# Designing a minibinder against bacterial RidA

The binder covers a mostly helical surface of the bacterial enamine deaminase RidA, where small hydrophobic side chains lie among lysines, tyrosines and a threonine, with a loop proline at one edge. All the structures and binding effects described here are computed predictions, not measurements.

Target sequence: MRITIVVAALLWGGAATVAAQDHQVINPPGASVGLPFSSAVRVGNMLYLSGQIGNTPGTRQLADTGIAGQTKQAFENIKTVLAAAGSSLERVVKCTVFLLDIKDYAAMNAVYATYFPKDPPARSTVAGSGLALGARVEIECIATVGS

Starting binder, 94 residues: GFAEFARKRVKGFIKFGFFPDEDGNPLDPDDPEQRDNARTAAAIVIVLLLDRLEESGDLDDPELREELEEAMDEFDDYFDEDQRERIRRYRASQ

The predicted pose of the binder on its target:
Amino acid sequence: MRITIVVAALLWGGAATVAAQDHQVINPPGASVGLPFSSAVRVGNMLYLSGQIGNTPGTRQLADTGIAGQTKQAFENIKTVLAAAGSSLERVVKCTVFLLDIKDYAAMNAVYATYFPKDPPARSTVAGSGLALGARVEIECIATVGS
Amino acid sequence: GFAEFARKRVKGFIKFGFFPDEDGNPLDPDDPEQRDNARTAAAIVIVLLLDRLEESGDLDDPELREELEEAMDEFDDYFDEDQRERIRRYRASQ
């Protein structure tokens, strides 16, 4: 009985395993080619975004030298990725904020709050020893999509 | 809605001269760098609120407009040239 079931599943060519690639890669137009990460990955109704820093879109240059301007641009970059996936800031359920320096918390938080005026997502905030391109902030979000 | 959120933020900036420390945020007002960063953040937020209030059509409220003008005056030294141009466009449309 178990051997017959296993053979039937294999003969169906994994209708459950081969026909169901369980994630979709999302990259907005103009995303850099060849990076070892995607802008977002969709799994069912969940969307997992890569962390975003405050770089000017399409460049490796930070849009501002300061924490407030970089936080603004990081969120504008997040909005671009969300839009490419058919989602929005209102569907964000969790963000993680990585700071270069914990002293930037209040200024980051002031800008951050403007992007979530109602029912803000869950959040963790932590300061580390460095971020890509010398950024002062990186923001990683998780959102719903499709329903 | 957003008009209520915006008024609360603007009133906080006017009253405290920078973004108030809510819910135990690590802000040291005697640290010049933290104070400067907080005031720069307030300037950015004021312009973001202005853009969103124009999009929503909520700038018809005279009390909100007066509060926005007071906040713009309080943070005048913290706007960059693009933000100043944005504010000039708003004022010209009034």

At the start, the binder's second helix lays A41, I44, V45 and L48 against this surface. Its first helix brings F2 and F5 to target P117, and the intervening loop reaches target Y105, A106 and A110. Each candidate is made from the incumbent, the best design so far, and compared with it.

1. Binder Q34 rests against target K103, and binder I44 against target A68 and K72. What does Q34D/I44Y do to this face of the second helix? Result: The predicted effect is negative, and the starting design stays. The candidate cannot be placed reliably on the target, so its contacts are unknown. Tyrosine may be too bulky for the isoleucine's place, but the two mutations are not separated here.

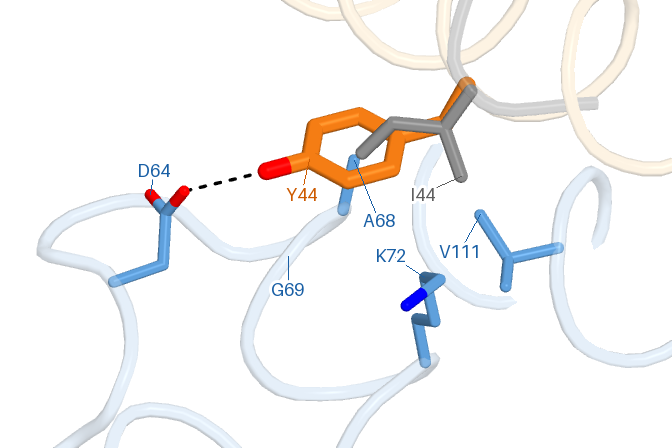
I44Y near target D64, A68, G69, K72 and V111, with the old side chain gray, the new one orange and target residues blue. In every panel, a dashed line is a polar contact in that particular model; the description keeps to bonds found in a majority of the models.

2. Binder D23 lies in the loop and makes no lasting contact with the target. Does removing its charge with D23N matter? Result: The predicted effect is neutral, and the mutation is not kept. N23 also stays clear of the target, while binder L27 loses its contact with target A106 at no apparent net cost.

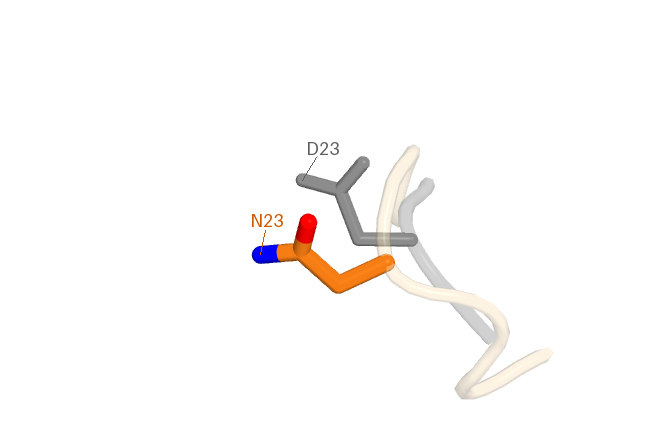
D23N, with no target residue near enough to draw.

3. Binder I14, in the first helix, has no regular partner on the target. What comes of I14L, which moves a branch of the side chain? Result: Predicted binding is essentially unchanged, so the incumbent stands. L14 finds no partner either, and the hydrogen bond from binder N37 to target D104 disappears, which suggests that this bond is dispensable.

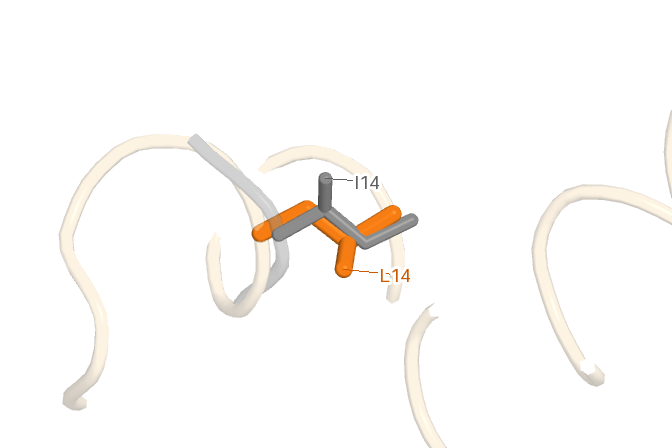
I14L, with no target residue within drawing range.

4. Binder A41, in the second helix, sits against target A107. How does the larger side chain of A41V fare? Result: The predicted effect is strongly negative, and no dependable bound arrangement emerges. Facing alanines let helices approach closely, so valine's two extra methyl groups probably force them apart. Valine is also less suited to a helix.

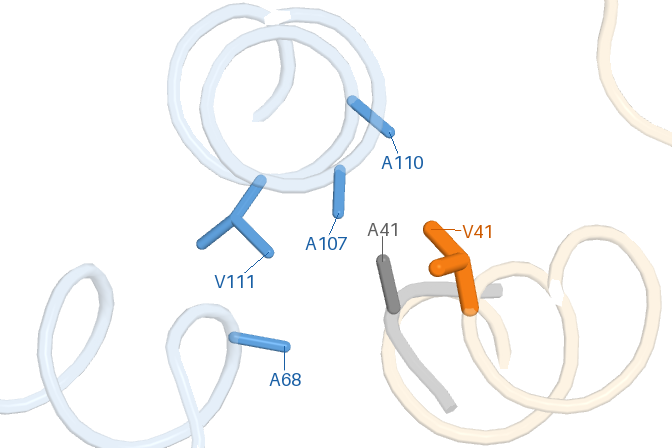
A41V among target A68, A107, A110 and V111.

5. Binder N25, in the loop, touches target Y105, while binder A41 meets target A107. What happens with N25E/A41V? Result: This candidate has a large negative predicted effect and an uncertain position on the target. A41V alone does comparable harm, so all that can be said of N25E is that it brings no rescue.

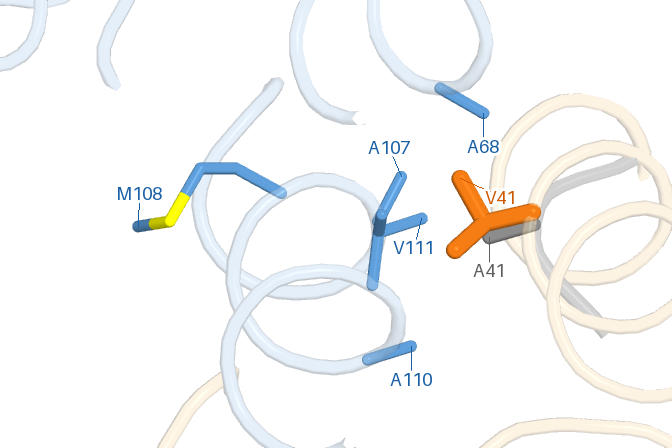
A41V laid onto the incumbent's pose, near target A68, A107, M108, A110 and V111.

6. In the second helix, binder N37 touches target I67 and hydrogen bonds to target D104, while binder L48 nestles against target K72, T114 and Y115. What follows from N37D/L48V? Result: The predicted effect is sharply negative, with no trustworthy complex to inspect. The new aspartate may repel target D104, and the shorter valine may leave a gap. Either or both could be responsible.

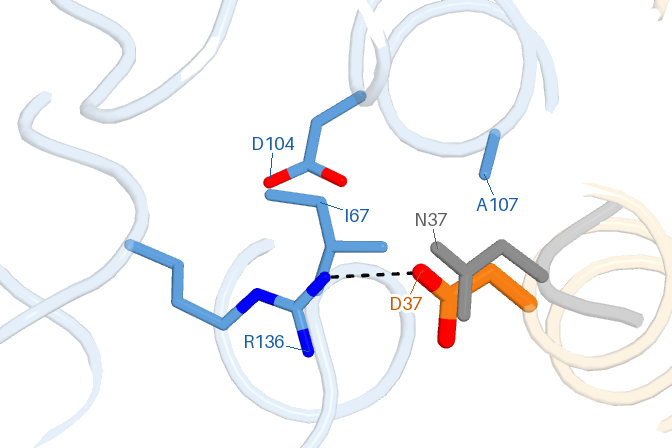
N37D beside target I67, D104, A107 and R136.

7. Binder G17 is a loop residue without a stable target contact. What does G17D change by giving it a charged side chain? Result: The predicted effect is positive, and this candidate becomes the incumbent. D17 does not engage the target itself, but binder F19 gains contacts with target N109 and A113, and binder E22 reaches target Y105. Binder N37 loses its hydrogen bond to target D104. Replacing a flexible glycine plausibly settles the loop into a shape that presents its other residues better.

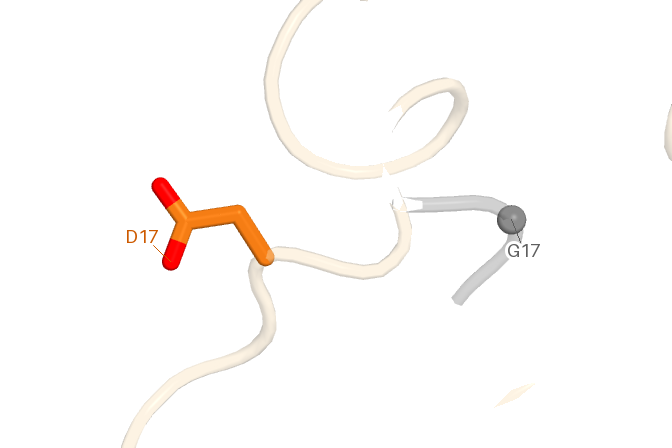
G17D, with the old binder laid onto the new pose and no target residue close enough to show.

8. In the incumbent, binder Q34 of the second helix only grazes target K103. How does Q34D, an acid beside that lysine, perform alone? Result: The predicted effect is strongly negative, even though binder D34 and D31 both form salt bridges with target K103. These contacts do not explain the loss. In general, exposed salt bridges can be worth little, because the charges give up favorable contact with water to pair.

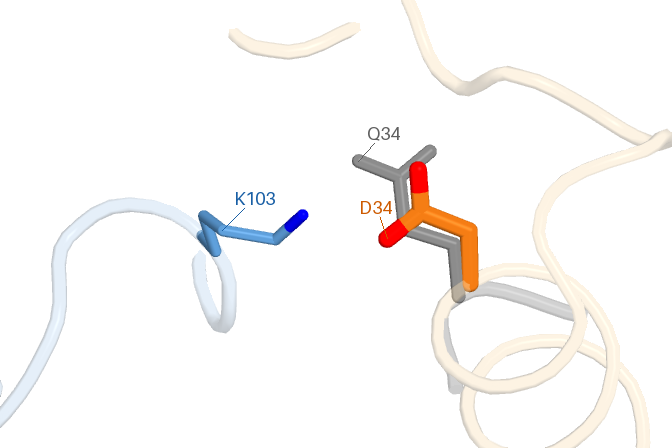
Q34D next to target K103.

9. Binder I14 still has no consistent contact with the target. What does I14L do in the first helix now that G17D is present? Result: Here the predicted effect is positive, and I14L joins G17D in the incumbent. L14 remains off the interface, but binder E22 adds a contact with target K103. Since the same mutation is neutral in candidate 3, its value seems to depend on D17, perhaps through the way the helix supports the loop.

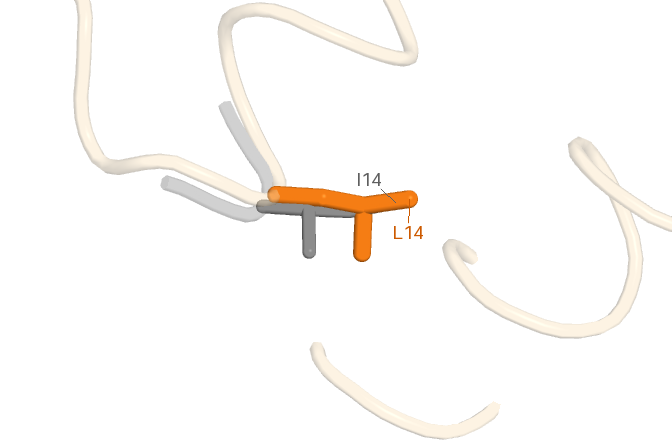
I14L, with no target residue nearby to draw.

10. Neither binder D23 in the loop nor binder P32 at the start of the second helix holds a target contact. What is the effect of D23N/P32E? Result: It is predicted to be positive, and both mutations are carried forward. Neither new residue engages the target, so the contacts offer no explanation. Glutamate can stabilize the beginning of a helix, but P32E cannot take sole credit, since the neutral outcome for D23N comes from an earlier design.

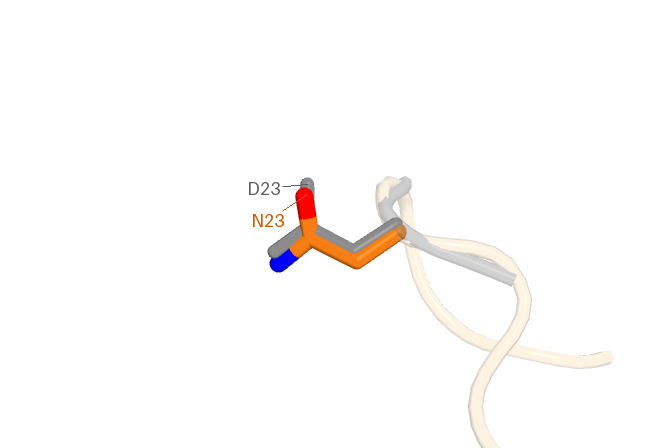
D23N, too far from the target for any of its residues to appear.

11. Binder F5, in the first helix, lies against target T114 and P117. Does the added hydroxyl of F5Y make a difference? Result: The predicted effect is neutral, and F5 stays. Y5 keeps the contact with target P117 and hydrogen bonds to the backbone of target A113, but no longer rests on target T114. The gain and loss may roughly cancel.

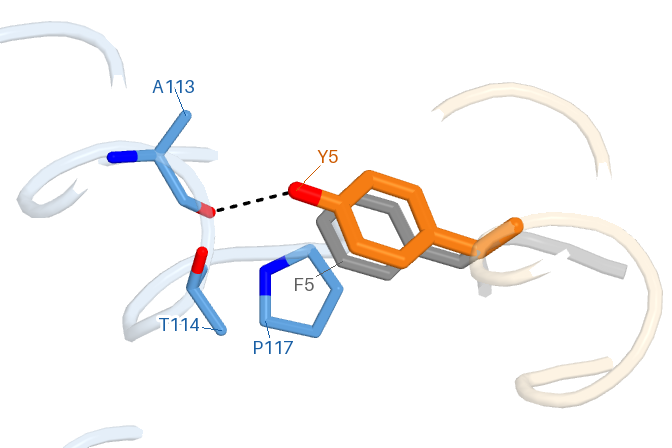
F5Y beside target A113, T114 and P117.

12. In the incumbent, binder R9 reaches from the first helix to hydrogen bond with target T114 and the backbone of target A110. How does the hydrophobic replacement R9L compare? Result: The predicted effect is negative. L9 merely brushes target T114. Binder F5 gains a contact with target A113, and binder R52 meets target T114 as binder L48 leaves it. These shifts apparently cannot make up for arginine's hydrogen bonds, which leucine's side chain cannot form.

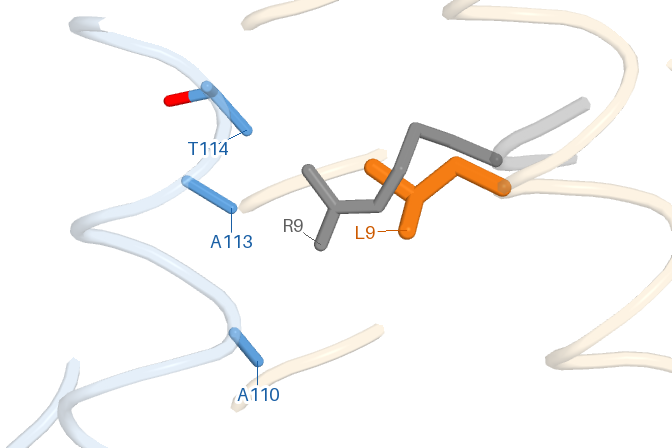
R9L near target A110, A113 and T114.

13. In the loop, binder D21 lightly touches target Y105 and A106, while binder E22 lies along target I102, K103 and Y105. What does D21E/E22R bring? Result: A large negative effect is predicted. Neither new residue holds on to the target, and binder L48 loses target K72. Binder Q34 and N37 settle against target K103 and I67 respectively, and binder D80 moves away from the like-charged target D64, but this does not compensate. Arginine may be repelled by target K103, although D21E could also contribute.

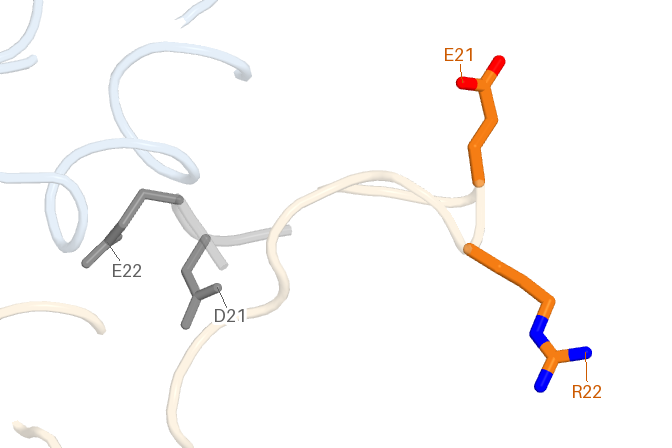
D21E/E22R, with the old binder laid onto the new pose and no target residue close enough to draw.

14. The ring of binder F5 spans target T114 and P117. What happens when F5I substitutes a branched aliphatic side chain? Result: The prediction is negative. I5 retains only the contact with target P117. Together with the tolerated tyrosine, this suggests that the position benefits from an aromatic ring's reach to a second target residue.

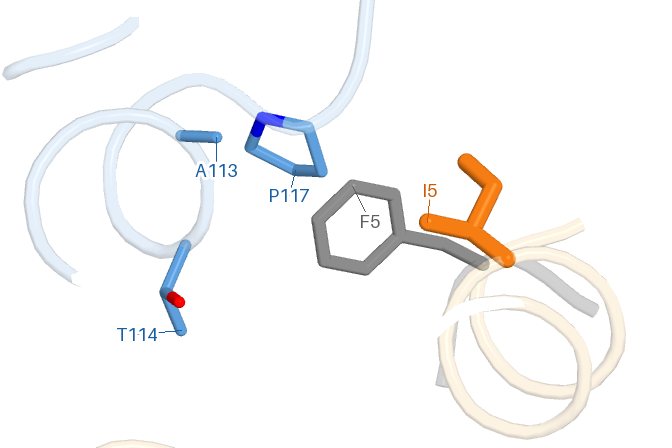
F5I beside target A113, T114 and P117.

15. Binder E22 contacts target I102, K103 and Y105, and binder L49, in the second helix, just reaches target T114. How do the two lysines of E22K/L49K fare? Result: The predicted effect is strongly negative, and the binder's placement is too uncertain to read contacts from. As in candidate 13, a positive charge near target K103 is a plausible cause, but replacing the hydrophobic L49 might also disturb the binder's fold.

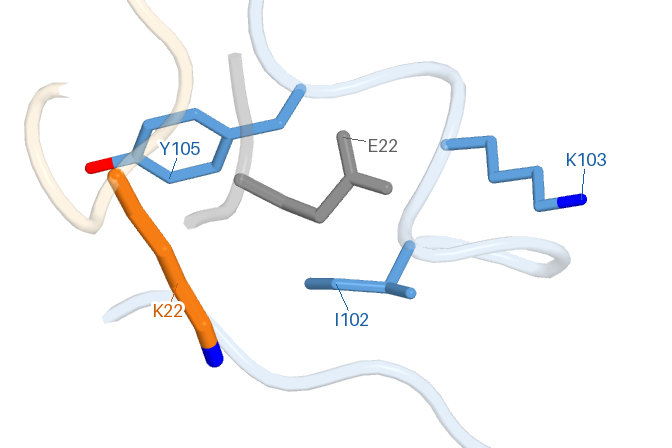
E22K laid onto the incumbent's pose, near target I102, K103 and Y105.

16. Binder R9 hydrogen bonds to target A110 and T114, and binder D21 skims target Y105 and A106. What if R9I/D21I makes both hydrophobic? Result: The predicted effect is heavily negative. I9 keeps only a faint contact with target T114. I21 rests on target Y105, while binder E22 loses target I102, K103 and Y105. Binder D31 gains a salt bridge to target K103, and binder Q34 and N37 meet target K103 and I67 respectively. The lost hydrogen bonds and displaced E22 probably outweigh these gains, though each mutation's share is unknown.

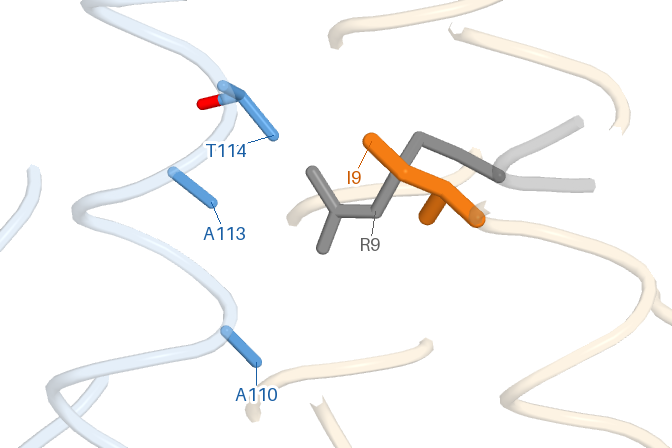
R9I near target A110, A113 and T114.

The best design is candidate 10, which carries I14L/G17D/D23N/P32E and is predicted to be far better than the start.

Final sequence: GFAEFARKRVKGFLKFDFFPDENGNPLDPDDEEQRDNARTAAAIVIVLLLDRLEESGDLDDPELREELEEAMDEFDDYFDEDQRERIRRYRASQ

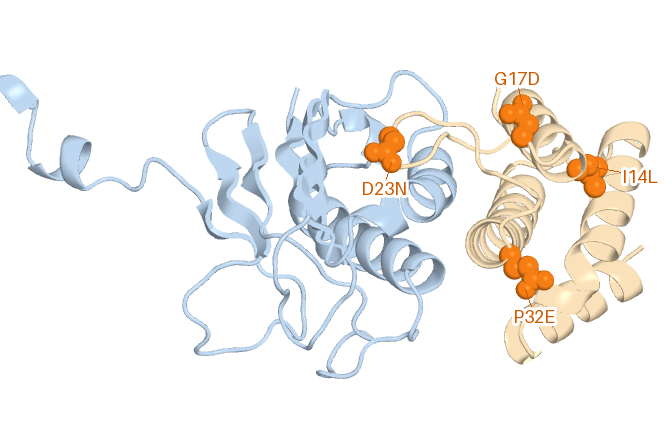
The final complex, with the target pale blue, the binder pale orange and the side chains that differ from the start as orange spheres.

The predictions favor a binder whose second helix offers a close hydrophobic fit: a small A41 against target A107, I44 against target A68 and K72, V45 against target V111 and T114, and L48 against target K72, T114 and Y115. Of these, only position 41 is tested alone. In the first helix, they favor an aromatic residue at position 5, which joins binder F2 on target P117, and a long hydrogen bond donor, arginine, at position 9 for target A110 and T114.

In the loop, the favored arrangement puts binder F19 over target N109, A110 and A113, and binder E22 along target I102, K103 and Y105. None of the retained mutations steadily contacts the target, so their predicted benefit is probably indirect. The predictions argue against extra bulk at binder position 41, aliphatic replacements at 5 or 9, and aspartate at 34 despite its salt bridge. Less certainly, because the evidence comes from paired mutations, they also disfavor a positive charge at binder position 22.